Researcher: The target is a secreted protein, or possibly one domain of it: MRTATTTALALTTVATLLATVGAASADSGTPSPGSTPTGDGAKALCKRVPKIEKRLERALDRLQGDAAQRGSISRLEKRVQNARKAGHSEIETYLNDKLTFRRSLVPTLEKRQKDLAPVKAWCKANKDGAGK

The starting nanobody is: EVQLLESGGGEVQPGGSLRLSCAASGFISGNSPMSWYRQAPGKQREWVSTIRNSDSIKYAESVKGRFTISRDNAKNTLYLQMSSLRAEDTAVYYCAKLRYLSGGGLYGEVSYWGQGTLVTVKP

A model of the two together, with the target as the first chain:
């Protein structure tokens, strides 16, 4: 995230909306509810399949990297080991809990890749969701 | 999804050589650790070798100096060059893609197994 300000004046946030006052009157501050979906979004999903594929690939590549790779499982394992060697048991516990979660992401993302493959085939066979 | 298919097994005389290949279909990160395992008749499957890249290779003591693991990421293929084969090397050899490494970098949980290829070293 390199430019979070301009647009926007926008992304202000904590479950709060834009927070900035606009040219609108004060009585327009109440947010409107979003509508519920009427379709499955297949057309939009089909358009995003290549981007999703690359994002999944990059995420797995990062997770499975060696200890020099930022965000990798191996790097976090090294930090757990270092905390253990230093006798910093509270840090070790915290990092080990983080490690357990990070390890769980690999099968999760692998399943998303597996599930995305038939979506890709469906999109190709169905005009990228442009049909009925 | 990833499928792994081993080839190159067969019968060989003691002292002989074989090269096993494991062709992967689907995406495997070049950082993903890959391993060879083997299972002799009536025995538990045992770890043989693991590679992440050319600077991160480990071998079981029983095969050090005789086996060489390598990978070609452009071909999506893992190799095991076996030489100085002995009767005790007779086994079904399995390719594995690991989720991550732990335990000193030797092994970890397996995401996908191959179907196996039989290596028989004749007595």
């Amino acid at each position: 995230m390199r430019t979070a300000t301009t647009t926007a004046l926008a992304l202000t946030t904590v479950a709060t909306l834009l927070a900035t006052v606009g040219a609108a009157s004060a009585d327009s501050g109440t947010p409107s509810p979003g509508s519920t979906p009427t379709g499955d979004g297949a057309k939009a999903l089909c358009k995003r399949v290549p981007k999703i594929e690359k994002r999944l690939e990059r995420a797995l590549d990062r997770l499975q990297g060696d200890a020099a790779q930022r965000g990798s499982i191996s790097r976090l394992e090294k930090r757990v080991q270092n905390a253990r060697k230093a006798g910093h048991s509270e840090i070790e516990t915290y990092l080990n809990d983080k490690l357990t979660f990070r390890r769980s992401l690999v099968p999760t993302l692998e399943k998303r890749q597996k599930d995305l493959a038939p979506v890709k085939a469906w999109c190709k066979a169905n005009k990228d969701g442009a049909g009925k | 999804e990833v499928q792994l298919l081993e080839s190159g097994g067969g019968e060989v005389q003691p002292g002989g050589s074989l090269r096993l290949s494991c062709a992967a279909s689907g995406f495997i990160s070049g950082n993903s650790p890959m391993s060879w395992y083997r299972q002799a008749p009536g025995k538990q499957r045992e770890w043989v070798s693991t590679i992440r890249n050319s600077d991160s290779i480990k071998y079981a003591e029983s095969v050090k100096g005789r086996f060489t693991i390598s990978r070609d990421n452009a071909k999506n293929t893992l190799y095991l060059q076996m030489s100085s084969l002995r009767a005790e090397d007779t086994a079904v050899y399995y390719c594995a893609k690991l989720r991550y490494l732990s335990g000193g970098g030797l092994y970890g949980e397996v995401s996908y197994w191959g179907q196996g290829t039989l290596v028989t070293v004749k007595p």

Modeller: All structures and outcomes here are predicted rather than measured, and real binding may differ.

Researcher: Numbering each chain sequentially, is the binder predicted to improve with serine 29 to methionine and tyrosine 112 to arginine? Ser29 in CDR1 hydrogen-bonds to target Asp61, and Tyr112 in CDR3 grazes target Glu110.

Modeller: It appears not; predicted binding worsens. Neither new side chain can be placed reliably. Methionine cannot replace serine's hydroxyl bond, but either swap could be responsible.

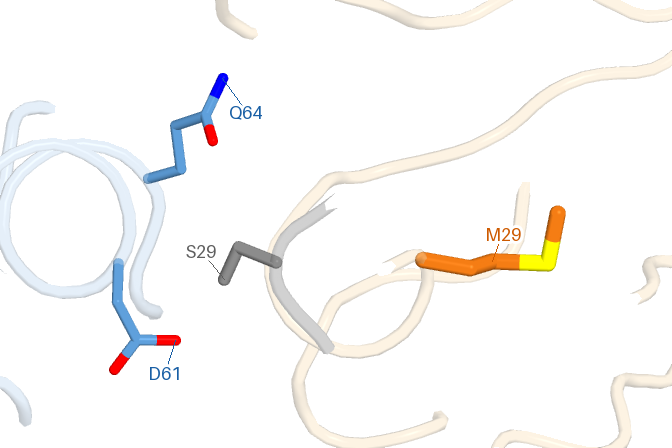
Serine 29 to methionine is overlaid near target Asp61 and Gln64, with the old side chain gray, the new one orange and target residues blue. Here and below, any dashes link polar atoms that lie close in one sampled model; some don't hold up in repeat predictions, and the text doesn't count them.

Researcher: Lys97 in CDR3 forms a salt bridge with target Glu110. What does lysine 97 to arginine do to predicted affinity?

Modeller: It lowers it, and the pose is uncertain. Both residues are positive, so the bridge may depend on lysine's reach or smaller tip.

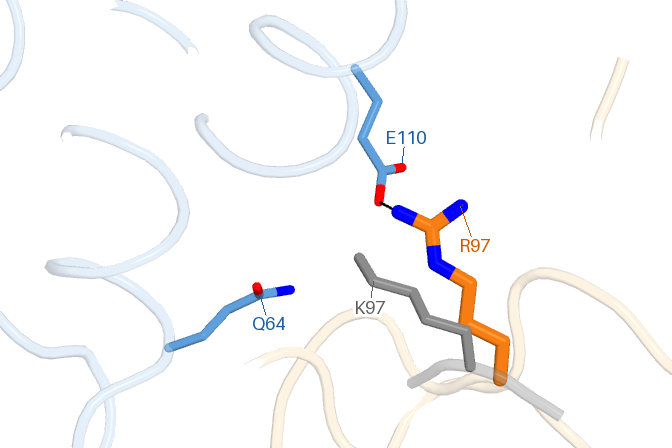
Lysine 97 to arginine is shown with target Gln64 and Glu110.

Researcher: Do serine 29 to glycine, lysine 97 to asparagine and serine 102 to arginine disrupt association? The first two positions bond to target Asp61 and Glu110, while Ser102 in CDR3 brushes target Glu77 and Arg103.

Modeller: Yes, modelled association is disrupted. No dependable structure emerges, but giving up a hydrogen bond and a salt bridge together is a plausible cost.

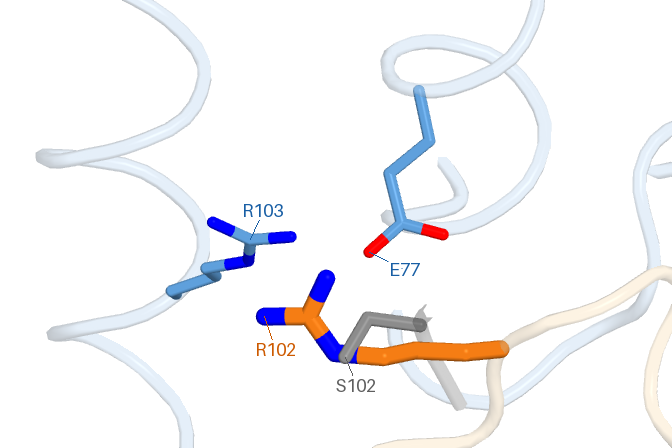
Serine 102 to arginine is shown with target Glu77 and Arg103.

Researcher: Do phenylalanine 27 to threonine, glycine 30 to arginine and arginine 99 to glutamine improve the binder? Phe27 rests on target Glu57, and Gly30 skims target Asp61. Arg99 lies against target Val106 and Pro107, its backbone bonding to target Gln64.

Modeller: It appears not; computed binding worsens. The new contacts are unclear. Smaller side chains at 27 and 99 may cover less surface, and replacing glycine may strain CDR1.

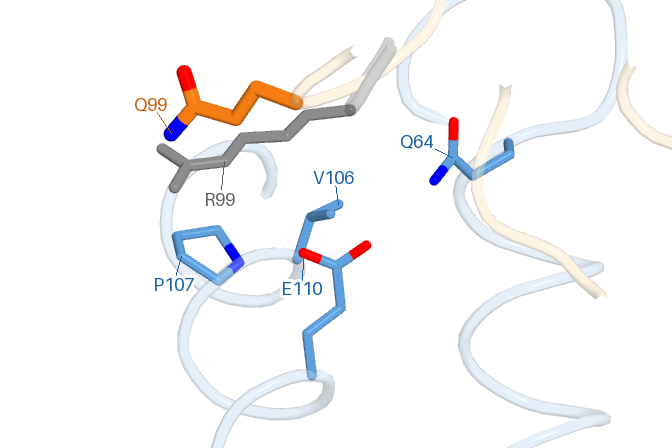
Arginine 99 to glutamine is shown with target Gln64, Val106 and Pro107.

Researcher: What do serine 29 to lysine, serine 32 to arginine and tyrosine 100 to phenylalanine do to affinity? Ser29 bonds to target Asp61, Ser32 just reaches target Gln64, and Tyr100 leans on target Ile73 and Arg103.

Modeller: They are expected to lower it. The pose is unresolved, so crowding in CDR1 and loss of tyrosine's hydroxyl both remain possible causes.

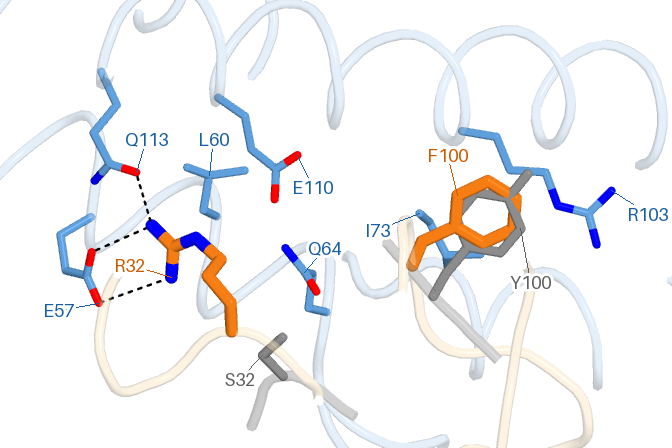
Serine 32 to arginine and tyrosine 100 to phenylalanine are shown with target Gln64, Ile73 and Arg103.

Researcher: Do phenylalanine 27 to arginine and asparagine 31 to leucine disrupt association? Phe27 meets target Glu57. Asn31 touches target Gly65 and hydrogen-bonds to both backbone and side chain of target Asp61.

Modeller: Yes, predicted association suffers, so the starting design remains the parent. The variant has no trustworthy pose, though leucine's inability to make those bonds may contribute.

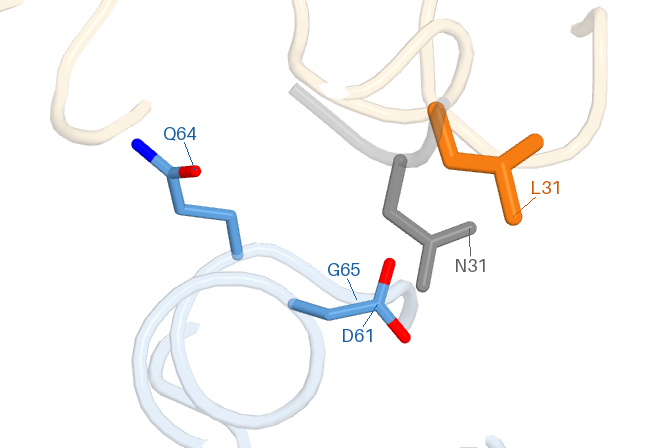
Asparagine 31 to leucine is overlaid near target Asp61, Gln64 and Gly65.

Researcher: Is the binder improved by asparagine 31 to threonine alone, replacing that same partner of target Asp61?

Modeller: It appears so; predicted binding strengthens, and this becomes the parent. Thr31 only grazes target Glu57, Leu60 and Gln64, which hardly explains the gain. However, Arg52 in CDR2 now lies against target Gln64 and forms a salt bridge with target Asp61, while binder Ser29 moves to target Glu110 and Gln113. The short, branched threonine may favor a different seating of the loops.

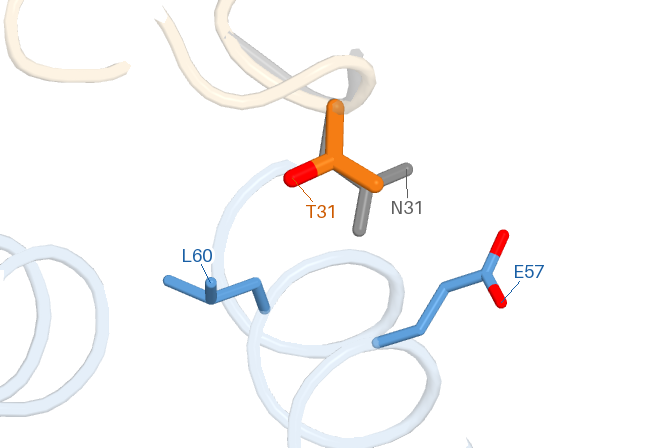
Asparagine 31 to threonine is overlaid near target Glu57 and Leu60.

Researcher: What does serine 29 to leucine do to predicted affinity? In this parent, Ser29 touches target Glu110 and hydrogen-bonds to target Gln113.

Modeller: It lowers it sharply. Leucine's placement is uncertain, but a bulky hydrocarbon probably suits this polar patch less than a small hydroxyl does.

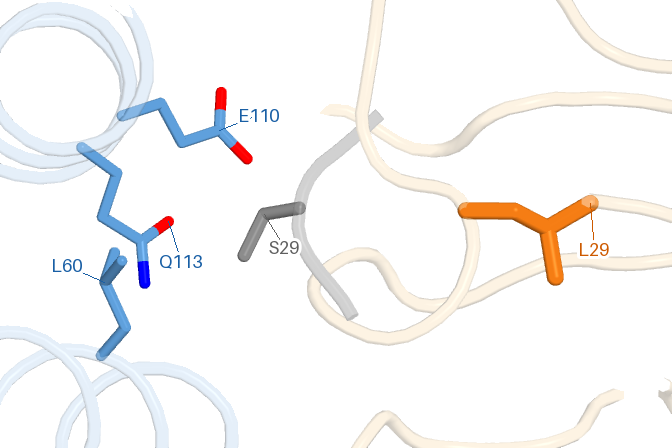
Serine 29 to leucine is overlaid near target Leu60, Glu110 and Gln113.

Researcher: Do arginine 52 to leucine and tyrosine 100 to histidine disrupt association? Arg52 bonds to the target's Asp61 and Gln64 backbone. Tyr100 contacts target Ile73 and Arg103, hydrogen-bonding to the latter.

Modeller: Yes, modelled association is severely disrupted, with no reliable pose. Leucine cannot keep the salt bridge, and histidine may be too short to stand in for tyrosine.

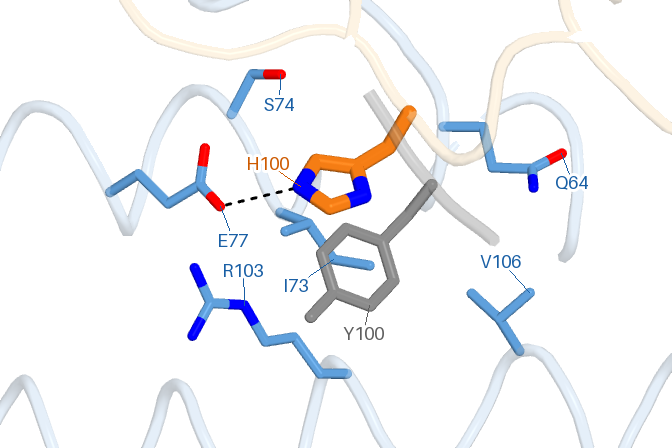
Tyrosine 100 to histidine is shown with target Ile73 and Arg103.

Researcher: Do threonine 31 to asparagine and arginine 99 to tryptophan improve the binder? Thr31 lightly touches target Glu57, Leu60 and Gln64, and Arg99 now only brushes target Gln64 and Val106.

Modeller: It appears not; predicted binding is far worse. The contacts are unresolved. Undoing the helpful threonine swap probably hurts, and tryptophan's bulk may add to that.

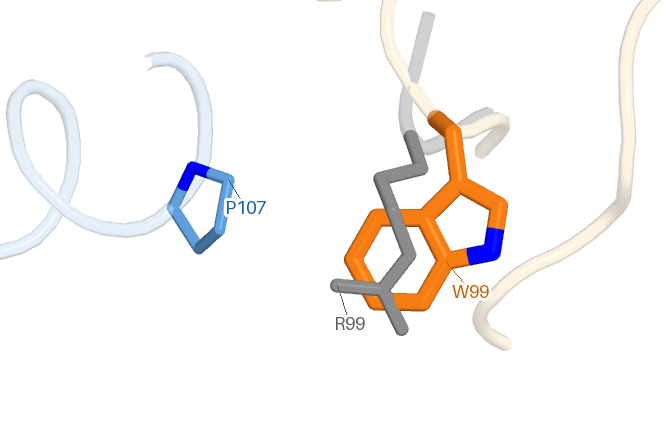
Arginine 99 to tryptophan is overlaid near target Pro107.

Researcher: What do arginine 99 to leucine and serine 102 to glycine do to affinity? Arg99 has those same faint contacts, and Ser102 hydrogen-bonds to target Glu77.

Modeller: Nothing meaningful; computed affinity holds steady, and the parent stays. Leu99 settles against target Pro107, while the backbones of binder Gly102 and Gly103 bond to target Ser74 and Glu77, respectively. These contacts may offset the lost serine bond.

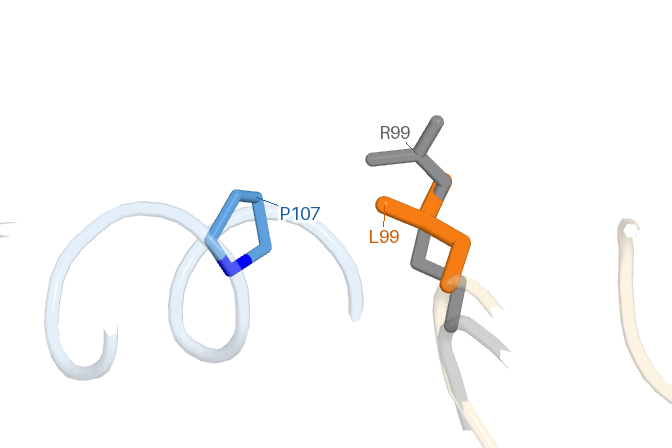
Arginine 99 to leucine is shown with target Pro107.

Researcher: Do serine 32 to arginine and serine 102 to glycine disrupt association? These serines hydrogen-bond to target Glu110 and Glu77, respectively.

Modeller: Yes, predicted association is much weaker, and the pose is in doubt. Gly102 is tolerated alongside Leu99, so suspicion falls on Arg32, which may be too large despite a charge that complements target Glu110.

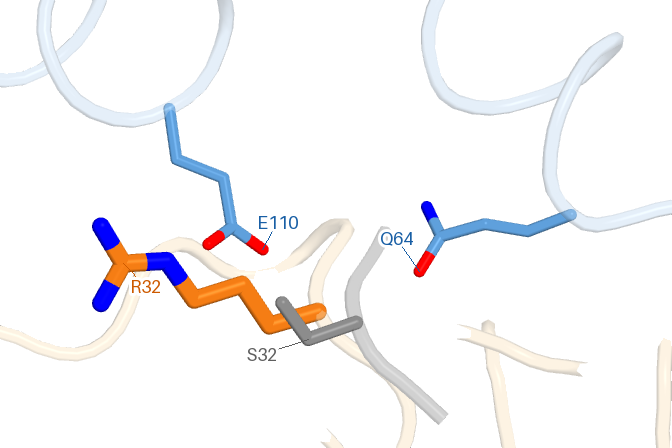
Serine 32 to arginine is shown with target Gln64 and Glu110.

Researcher: Is the binder improved by asparagine 53 to serine, glycine 103 to alanine and serine 111 to aspartate? Asn53 in CDR2 skims target Asp61. In CDR3, Gly103 grazes target Glu77, and Ser111 has no lasting target partner.

Modeller: It appears so; modelled binding improves, and all three swaps carry forward. Ala103 nestles against target Glu77 and Lys78, its backbone bonding to that glutamate as binder Ser102 lets go of it. Binder Thr31 gains contact with target Leu60 and Asp61 and a bond to target Gln64. Ser53 makes no stable contact, and Asp111 sits near target Glu110, where repulsion is possible. Alanine's added methyl is a plausible contributor, but its effect is not isolated.

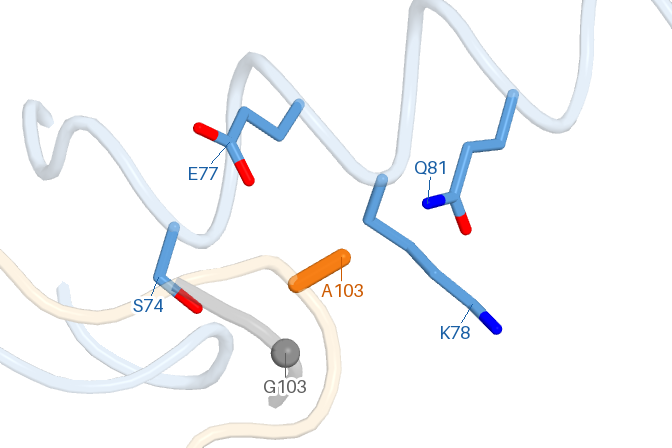
Glycine 103 to alanine is shown with target Ser74, Glu77 and Lys78.

Researcher: What do threonine 31 to asparagine, arginine 99 to phenylalanine and alanine 103 to glycine do to predicted affinity? Thr31 and the Arg99 backbone bond to target Gln64, and Ala103 meets target Glu77 and Lys78.

Modeller: They lower it greatly. No clear pose emerges, but the two reversions may loosen CDR1 and CDR3 together. Phenylalanine's share is unknown.

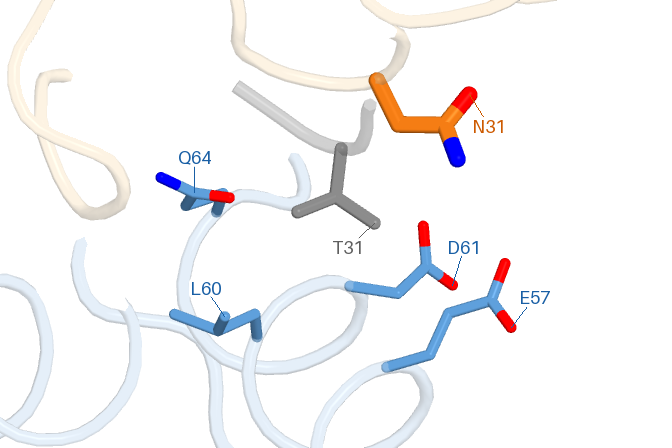
Threonine 31 to asparagine is overlaid near target Leu60, Asp61 and Gln64.

Researcher: Do threonine 31 to asparagine and serine 102 to proline disrupt association? Thr31 contacts target Leu60, Asp61 and Gln64, and the Ser102 backbone bonds to target Ser74.

Modeller: Yes, computed association falls steeply, leaving the contacts uncertain. Beyond the loss of threonine, proline restricts the backbone and lacks an amide hydrogen, which may disturb CDR3.

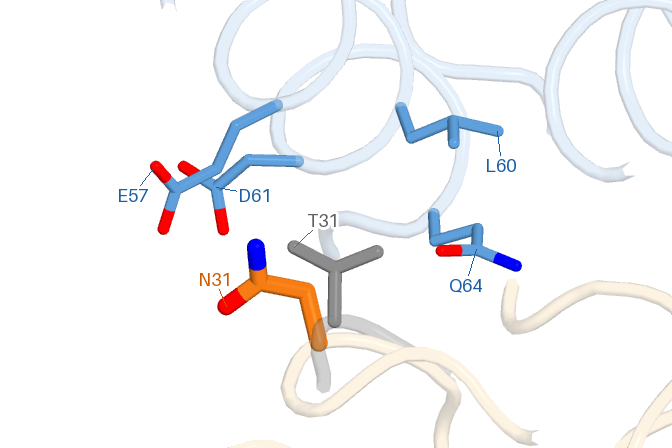
Threonine 31 to asparagine is overlaid near target Glu57, Leu60, Asp61 and Gln64.

Researcher: Do phenylalanine 27 to aspartate, arginine 52 to glutamine and lysine 97 to histidine improve the binder? Phe27 now rests on target Gln113 and Lys114, while Arg52 and Lys97 pair with target Asp61 and Glu110.

Modeller: It appears not; predicted binding worsens greatly. The arrangement is unclear, but removing two salt-bridging charges and adding a negative one probably suits this acidic surface poorly.

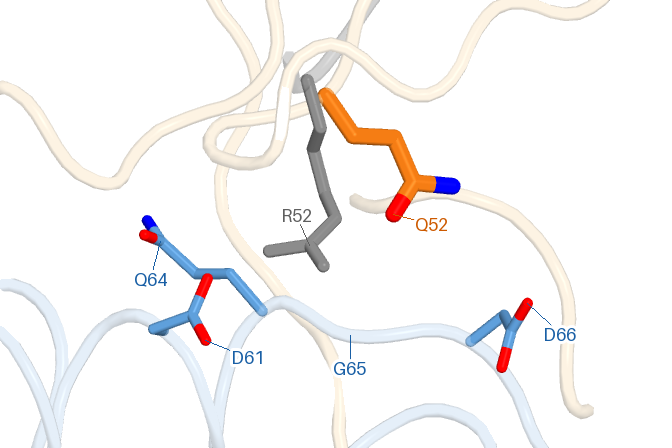
Arginine 52 to glutamine is overlaid near target Asp61, Gln64 and Gly65.

Researcher: What do serine 32 to aspartate and tyrosine 100 to leucine do to affinity? Ser32 bonds to target Glu110, and Tyr100 lies on target Ile73 and Arg103.

Modeller: They are expected to lower it sharply. Neither residue is placed with confidence. Aspartate may repel target Glu110, while leucine lacks tyrosine's flat ring and hydroxyl.

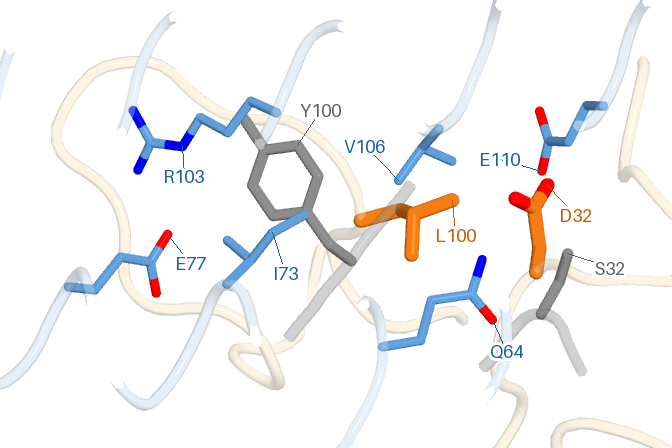
Tyrosine 100 to leucine and serine 32 to aspartate are shown with target Ile73, Arg103 and Glu110.

Researcher: Do proline 33 to leucine and arginine 99 to leucine disrupt association? Pro33 in CDR1 touches target Gln64, to which the Arg99 backbone also bonds.

Modeller: No, predicted association is promoted, and both swaps are kept. The leucines preserve those contacts, and binder Lys58 gains a salt bridge with target Asp66. Binder Ser29 loses its bond to target Gln113, and Thr31 eases off target Leu60 and Asp61. Since Leu99 with Gly102 makes no difference in an earlier parent, replacing proline may be what lets the loops resettle, though neither swap appears alone.

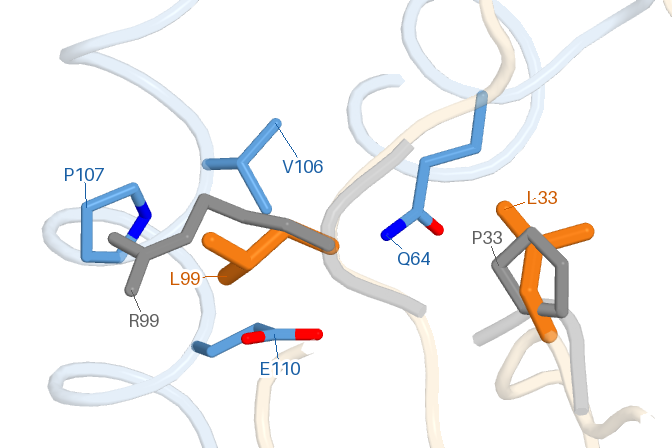
Arginine 99 to leucine and proline 33 to leucine are shown with target Gln64, Val106 and Pro107.

Researcher: Which design comes out best overall?

Modeller: That variant, carrying Thr31, Leu33, Ser53, Leu99, Ala103 and Asp111. It is predicted to bind far better than the start, with moderate confidence in its interface: EVQLLESGGGEVQPGGSLRLSCAASGFISGTSLMSWYRQAPGKQREWVSTIRSSDSIKYAESVKGRFTISRDNAKNTLYLQMSSLRAEDTAVYYCAKLLYLSAGGLYGEVDYWGQGTLVTVKP

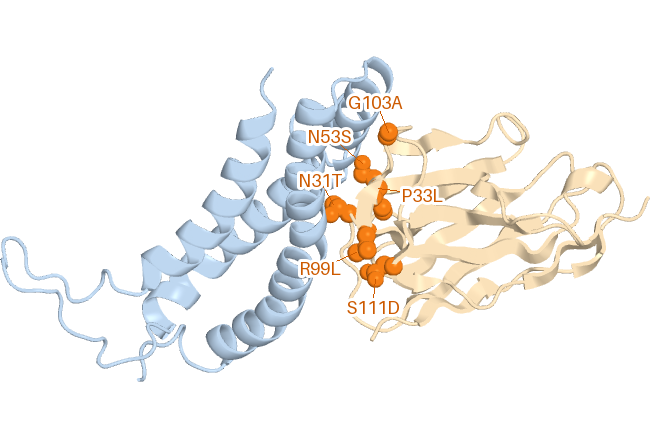
The final complex shows the target pale blue, the binder pale orange and side chains that differ from the start as orange spheres.

Researcher: What does this target want from a binder?

Modeller: The predictions favor positive side chains facing its acids: binder Arg52, Lys58 and Lys97 against target Asp61, Asp66 and Glu110, respectively. They also favor aromatic rings, with binder Phe27 on target Gln113 and Lys114, and Tyr100 on target Ile73 and Arg103.

Threonine is preferred to asparagine at binder position 31, the only gain traced to a single swap. Leucines fit at 33 and 99 around target Gln64, and small residues at 102 and 103 seem to let the backbone bond to the target helix at Ser74 and Glu77.

The predictions disfavor leucine at binder position 29 and even the conservative arginine at 97. Less certainly, because those swaps come in combinations, they argue against charge at 32, proline at 102, large rings at 99, and replacing Phe27, Arg52 or Tyr100.